Engineer: The target is a DUF3168 domain-containing protein from Alphaproteobacteria, possibly one domain of it. The site is a face of beta strands and the neighboring loops, and the binder is a 68-residue helical miniprotein.

Target sequence: MATPQTFEPIEDFLKSQWTDTPLVFENEDWPTPDEPEPFVFVEIFGDLMDQASIGAETQAANRWRENGQLSLHVLVPRGGGTRKARQLSRQLYDLFRGQEIGAIRFGMASIGAGEPGEMDGNYYRMTVTIDVERDEG

Starting binder: PSYSERSEINFSAHMVIFNLKRAGIHSVEDLIKAVKEVFAEIEKEDPELKEFHELVLERVREILRRQQ

Co-folded model of the target and the binder:
Amino acid sequence: MATPQTFEPIEDFLKSQWTDTPLVFENEDWPTPDEPEPFVFVEIFGDLMDQASIGAETQAANRWRENGQLSLHVLVPRGGGTRKARQLSRQLYDLFRGQEIGAIRFGMASIGAGEPGEMDGNYYRMTVTIDVERDEG
Amino acid sequence: PSYSERSEINFSAHMVIFNLKRAGIHSVEDLIKAVKEVFAEIEKEDPELKEFHELVLERVREILRRQQ
């Protein structure tokens, strides 16, 4: 689970910049419309704070780095091909390429068809995965 | 587990709950039962998925407990 200092700015940025589909974050109800429609499920991971500098007088005075990952699951109705999923995934990738949000930097990113979500049937998924770093100290 | 593995477990848990609710199944006990039945059917074709499905089922239980 990412710290609030990482999670909150990314959530706010996405909500302000992304209008093409609904966004769903962890611990939110997924939308249940009668017909499937595109949406994005967002996960933000960040478990560890690592020392990012050396040589300060104390360990606490060194710079510390939270490392994490932003996962953006693009879901589109199954059966309509991959064009929409590819377009949305590329747009999300472009939104974060070279982006900085305060002390948060975005690193390596990939776009790929996720492992088969064999459960169900009504959606096709592509996932954008982006490395996240935030320094403090 | 890696962030990608945790993501796949979490996504699969949310997706299966989402689709079963759309199919009209709403109670926690009925959802868990239905998840097990769906997984068992898939495992007939892909028995390699059994361990993954056990992790997903545990996540399903966690999600449903929080919603009560």

How are the mutants judged?

Analyst: Each is made from the best design so far, the reference, and compared with it. All structures and changes in binding are computed, with none measured.

Engineer: Ser12 in the binder's first helix only grazes target Met119. What does Ser12Val do?

Analyst: Predicted binding is about the same, so the starting design remains the reference. Valine finds no lasting contact, which suggests that this position contributes little here.

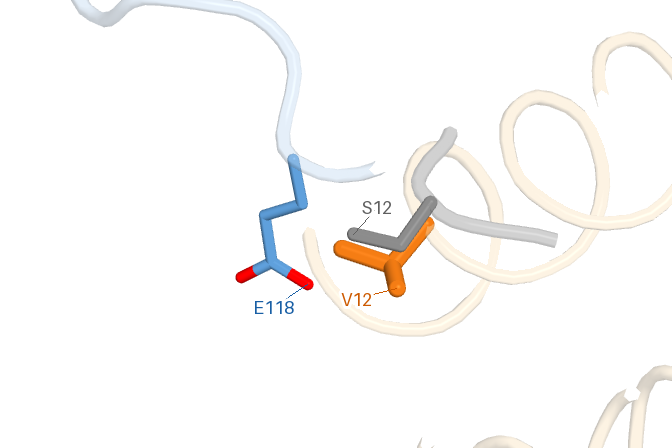
Ser12Val near target Glu118, with the old side chain gray, the new one orange and target residues blue. Dashes in these pictures mark polar contacts in a single prediction; only those that persist from model to model count as bonds in the text.

Engineer: Binder Phe11, on the same helix, lies against target Trp30, His73, Leu75 and Arg125. How does Phe11Val fare?

Analyst: It comes out level in the prediction and is not kept. Valine retains target His73 and Arg125 and meets Phe41 in place of Trp30 and Leu75, while binder Arg6 loses its salt bridge to target Asp47. The new packing may offset the losses.

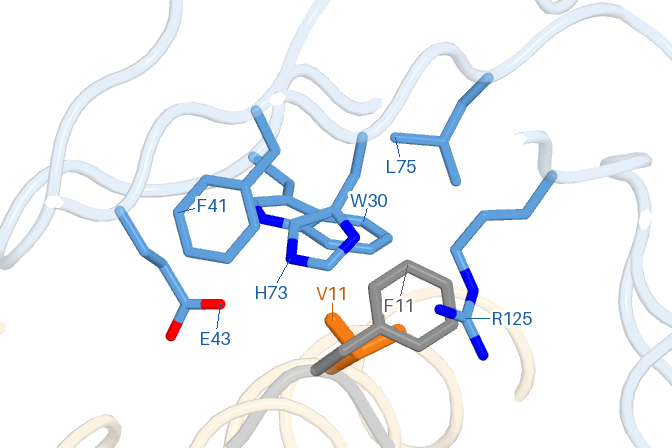
Phe11Val among target Trp30, Phe41, His73, Leu75 and Arg125.

Engineer: In the second helix, binder Phe39 rests on target Met119. What about Phe39Leu?

Analyst: The prediction hardly moves, and phenylalanine stays. Leucine reaches the same methionine, so an aromatic ring appears unnecessary for this hydrophobic contact.

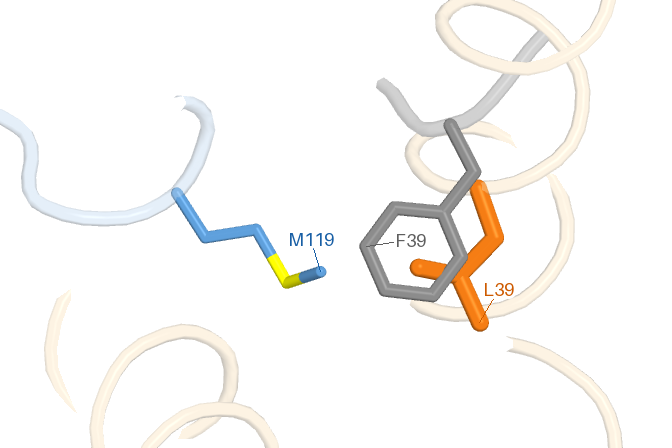
Binder Phe39Leu beside target Met119.

Engineer: Arg59Asp reverses a charge in the binder's third helix, where the arginine brushes target Glu26. Does that matter?

Analyst: Predicted binding is essentially unchanged, and the reference stands. Aspartate makes no stable contact, and the salt bridge from binder Arg6 to target Asp47 drops out. The arginine was probably too peripheral to count for much.

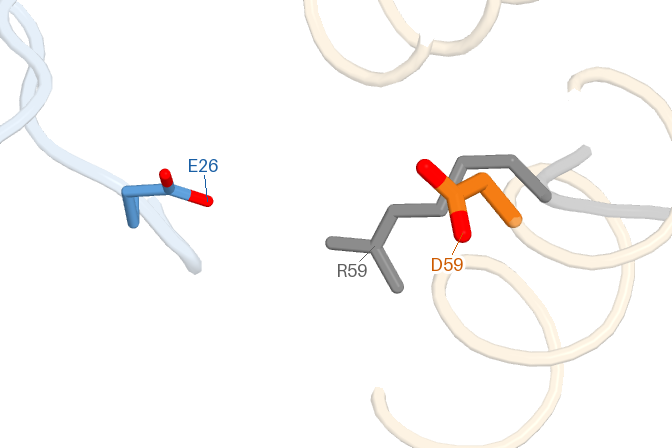
Arg59Asp near target Glu26.

Engineer: Back in the first helix, binder Phe18 touches target Trp30, Thr32 and Tyr123. What happens with Phe18Tyr?

Analyst: It is predicted to strengthen binding and becomes the reference. The ring still meets target Trp30 and Tyr123 and exchanges Thr32 for Pro31, with hydrogen bonds to the Pro31 backbone and to Tyr123. The likely benefit is a hydroxyl that finds polar partners in the loops while aromatic packing is preserved.

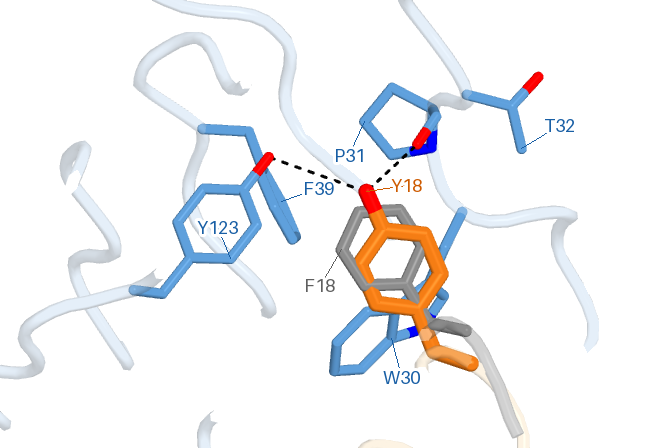
Phe18Tyr with target Trp30, Pro31, Thr32 and Tyr123.

Engineer: Binder His14 hydrogen-bonds to target Glu26 and sits against it, Trp30 and Phe41. How does His14Phe compare?

Analyst: This mutant comes out behind in the prediction. Phenylalanine settles against target Val24, Phe39 and Phe41, and has no ring nitrogen to bond with Glu26. Binder Asn10 also loses its bond to that glutamate, and binder Phe11 and Met15 leave target Trp30. Despite new contacts elsewhere, losing this polar anchor seems to unsettle the neighbors.

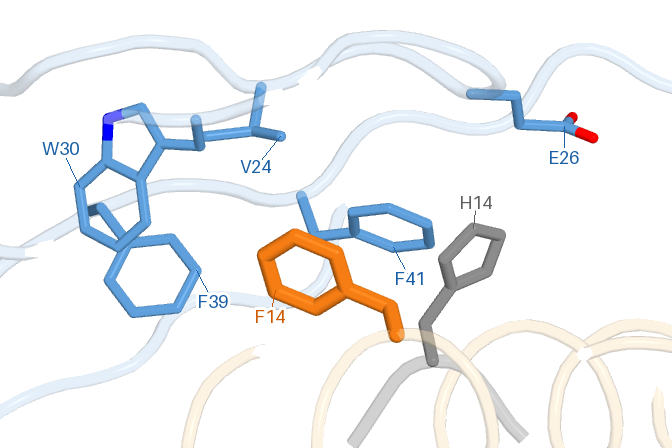
His14Phe with target Val24, Glu26, Trp30, Phe39 and Phe41.

Engineer: Binder Ser7 hydrogen-bonds to target Glu43 and His73 and contacts Phe45. What is the result of Ser7Glu?

Analyst: It is predicted to weaken binding greatly. No reliable bound arrangement emerges, so the reason is an inference: glutamate probably crowds a spot suited to a small hydroxyl and brings negative charge up to target Glu43.

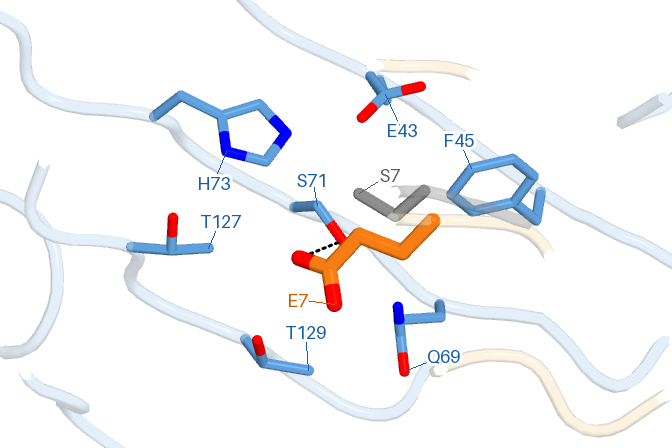
Ser7Glu with target Glu43, Phe45, Ser71 and His73.

Engineer: Binder Tyr3 lies over target Phe45, Gly68 and Gln69, with hydrogen bonds to Asp47 and the Asn67 backbone. And Tyr3Val?

Analyst: It falls far behind in the prediction, and the binder cannot be placed with confidence. A short, branched valine presumably cannot cover the flat surface over the target's glycine, and it has no hydroxyl for the hydrogen bonds.

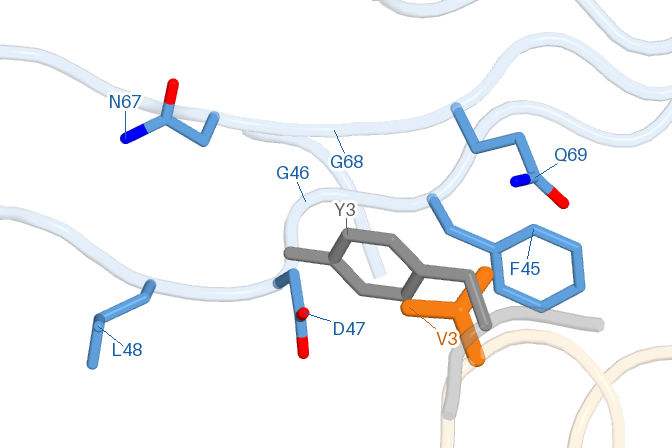
Tyr3Val with target Phe45, Asp47, Asn67, Gly68 and Gln69.

Engineer: Binder Tyr18 contacts target Trp30, Pro31 and Tyr123, hydrogen-bonding to the latter two. What does Tyr18Met give?

Analyst: Weaker predicted binding, so tyrosine stays. Methionine lies against target Trp30, Phe39 and Tyr123 without either hydrogen bond, and binder Asn10 and His14 lose their bonds to target Glu26. New bonds form elsewhere, but hydrophobic contact alone seems a poor substitute for the tyrosine.

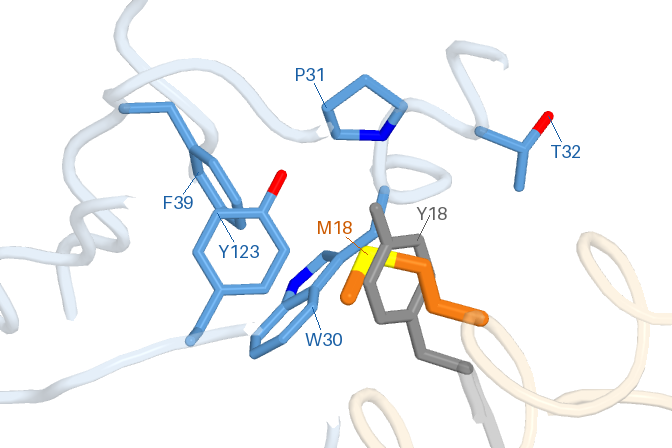
Tyr18Met with target Trp30, Pro31, Phe39 and Tyr123.

Engineer: Phe52 in the binder's third helix only skims target Met119. How does Phe52Tyr do?

Analyst: It comes out ahead in the prediction, making Phe18Tyr/Phe52Tyr the reference. The new tyrosine is just as marginal a contact for Met119, and binder Tyr18 loses its hydrogen bond to target Tyr123. The contacts do not explain the gain.

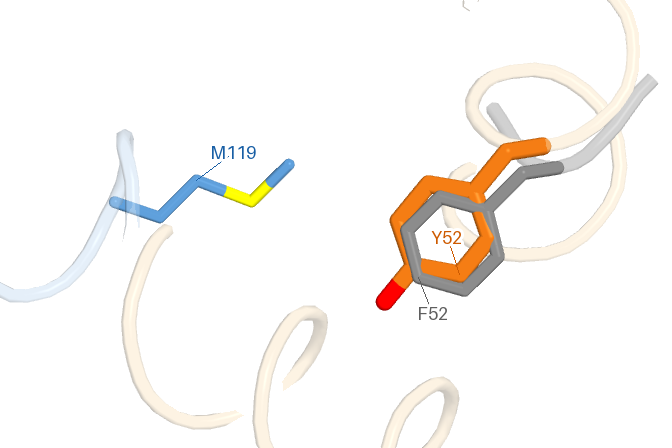
Phe52Tyr near target Met119.

Engineer: In this reference, binder Ser7 still bonds to target Glu43 and His73 and touches Phe45. What does Ser7Glu do here?

Analyst: Predicted binding again drops steeply, with no trustworthy placement of the binder. Crowding and charge repulsion remain the likely causes.

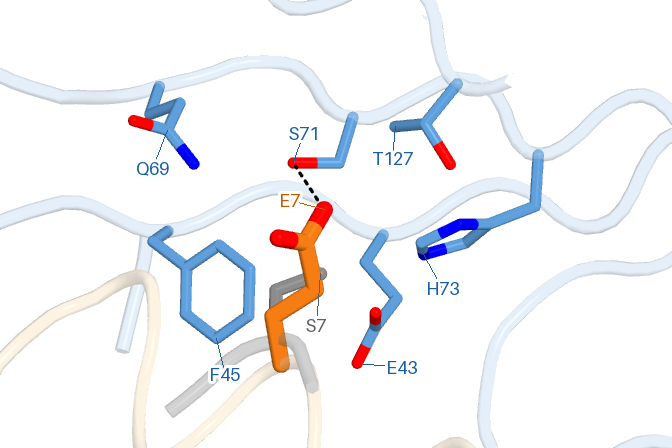
Ser7Glu among target Glu43, Phe45, Gln69, Ser71 and His73.

Engineer: And His14Phe on this background, where the histidine bonds to target Glu26 and lies against Trp30 and Phe41?

Analyst: This time the predicted loss is large. The ring again moves to target Val24 and Phe39 while keeping Phe41. Binder Asn10 loses its bond to target Glu26, binder Phe11 leaves target Trp30, and binder Tyr3 loses a bond to the target's Asp47 backbone. Histidine's polarity probably helps seat the whole helix.

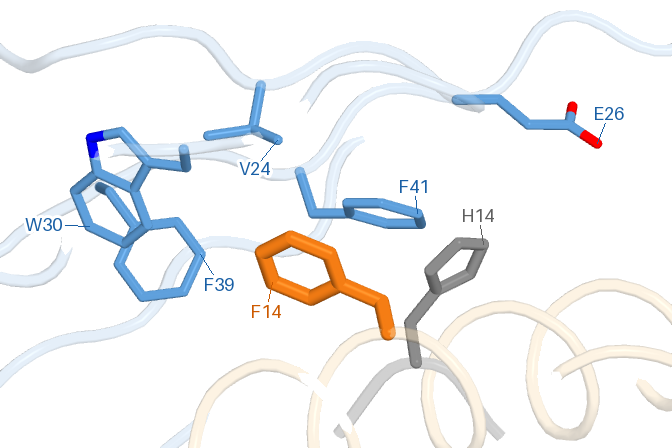
His14Phe among target Val24, Glu26, Trp30, Phe39 and Phe41.

Engineer: Binder Met15 reaches target Trp30, Asp120 and Tyr123. Where does Met15Val land?

Analyst: Behind the reference in the prediction. Valine keeps target Trp30 and picks up Met119 but misses Asp120 and Tyr123. Binder Tyr18 also lets go of target Pro31. Methionine's length and flexibility may be what lets it fill the space between these loops.

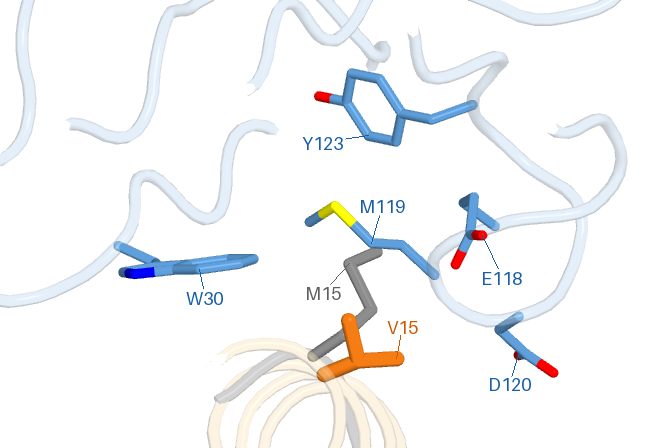
Met15Val with target Trp30, Met119, Asp120 and Tyr123.

Engineer: Binder Tyr18 now touches target Trp30 and Pro31 and bonds to the Pro31 backbone. What about the reversion, Tyr18Phe?

Analyst: It is predicted to weaken binding sharply. Phenylalanine returns to target Trp30, Thr32 and Tyr123, and binder Met15 loses target Tyr123. Only the hydroxyl is removed, which points to the backbone hydrogen bond as tyrosine's advantage over both phenylalanine and methionine.

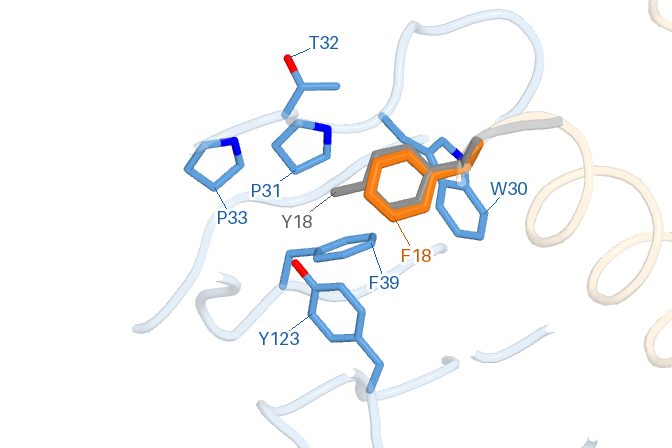
Tyr18Phe with target Trp30, Pro31, Thr32 and Tyr123.

Engineer: A helical turn further along, binder Arg22 makes only glancing contact with target Pro33 and Asp34. What follows from Arg22Leu?

Analyst: Predicted binding strengthens, and the mutation joins the reference. Leucine rests on target Thr32, and binder Tyr18 gains contact with target Phe39. A compact hydrophobic side chain probably fits against this loop better than a long, mobile, charged one.

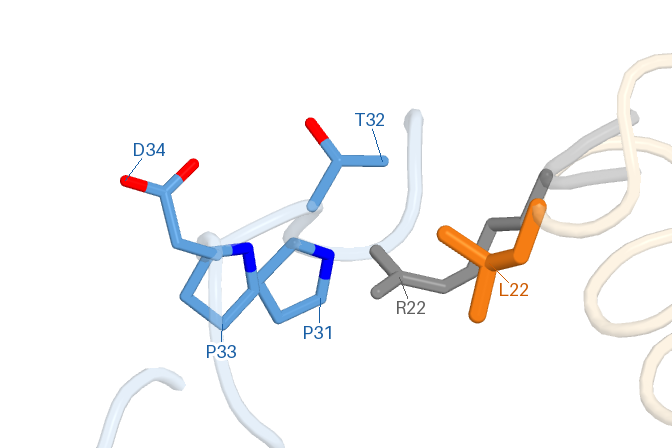
Arg22Leu beside target Pro31, Thr32, Pro33 and Asp34.

Engineer: Binder Phe39 still leans on target Met119. How does Phe39Tyr compare?

Analyst: The two are about even in the prediction, so the reference holds. Tyrosine leaves Met119 and just reaches target Glu118, which gains a hydrogen bond from binder His53. These small changes may cancel.

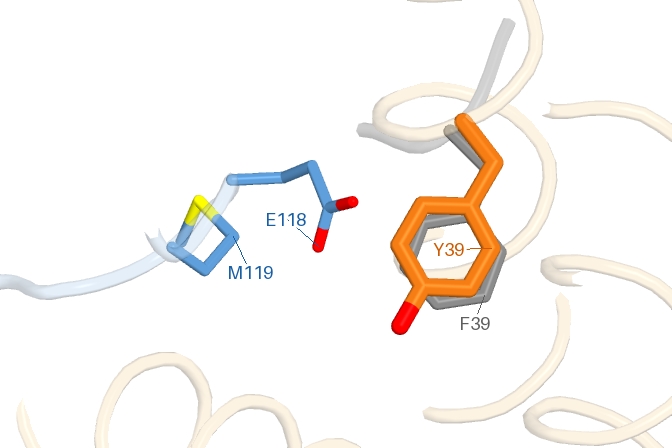
Binder Phe39Tyr near target Glu118 and Met119.

Engineer: And Phe39Gly, at that same contact with target Met119?

Analyst: That mutant is predicted to bind more weakly. Glycine has no persistent target contact, binder Asn19 loses its bond to the target's Met119 backbone, and binder Met15 and Ile42 part from target Tyr123 and Glu118, respectively. Binder Glu8 also ends up near the like-charged target Glu115. Since leucine and tyrosine are tolerated, bulk here may support the binder's helices, which glycine tends to loosen.

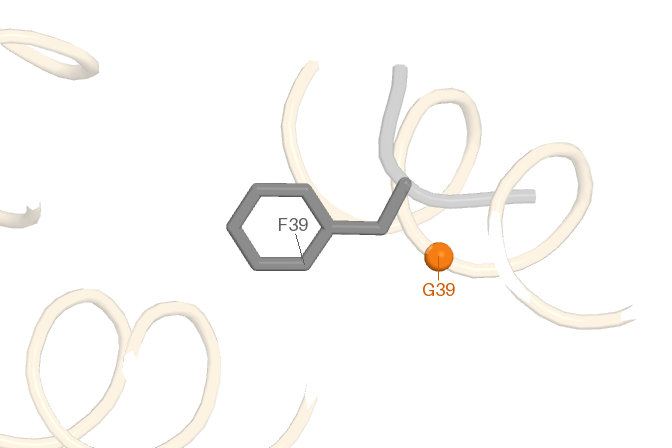
Binder Phe39Gly, with the old binder overlaid on the new pose and no target residue near enough to draw.

Engineer: Binder Phe11 still contacts target Trp30, His73, Leu75 and Arg125. What does Phe11Leu do?

Analyst: It comes out far behind in the prediction. Leucine trades target Leu75 for Phe41, and binder Tyr3 and Ser4 lose hydrogen bonds to target Asp47, Asn67 and Gln69. The smaller valine is tolerated in the starting design, so neither size nor loss of the ring explains this alone. Leucine's shape may shift the start of the helix, or the different background may matter.

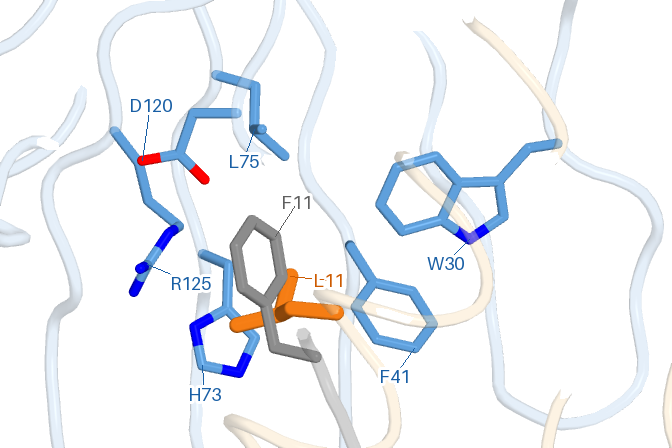
Phe11Leu among target Trp30, Phe41, His73, Leu75 and Arg125.

Engineer: Ile42 in the binder's second helix sits against target Glu118. What about Ile42Tyr?

Analyst: There is no appreciable change in predicted binding, and isoleucine stays. Tyrosine keeps the contact and hydrogen-bonds to that glutamate's backbone, while binder His53 also bonds to the residue. Such bonds may do little more than replace bonds to water.

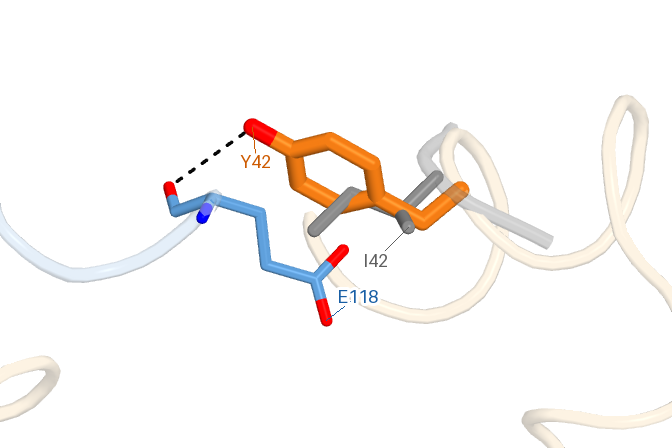
Ile42Tyr beside target Glu118.

Engineer: Which design is best overall?

Analyst: Phe18Tyr/Arg22Leu/Phe52Tyr, which comes out far ahead of the start in the prediction and has a confidently modelled interface.

Its sequence: PSYSERSEINFSAHMVIYNLKLAGIHSVEDLIKAVKEVFAEIEKEDPELKEYHELVLERVREILRRQQ

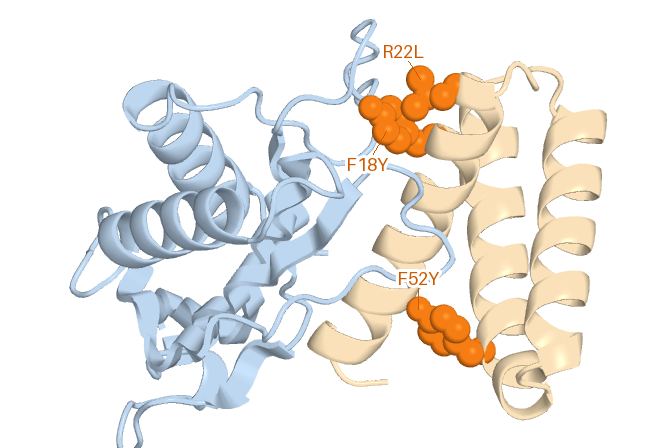
The whole final complex, with the target pale blue, the binder pale orange and the side chains that differ from the start as orange spheres.

Engineer: What does this target want from a binder?

Analyst: The predictions favor an interface carried by the binder's first helix. Along the strands, they favor tyrosine at binder position 3 over target Phe45 and Gly68, a small hydroxyl at 7 for target Glu43 and His73, and a polar ring at 14 for target Glu26. Phenylalanine suits position 11, although valine ties with it in the starting design.

Toward the loops, they favor a long, flexible hydrophobic side chain at binder position 15, tyrosine at 18 to reach the target's Pro31 backbone, and leucine at 22 against target Thr32. On the binder's other helices, position 39 accepts several bulky side chains, and tyrosine is preferred at 52 for unclear reasons. The mutations tried at 12, 42 and 59 make little difference.

The binder changes to avoid, by these predictions, are valine at 3 or 15, glutamate at 7, leucine at 11, phenylalanine at 14, glycine at 39 and loss of the tyrosine hydroxyl at 18.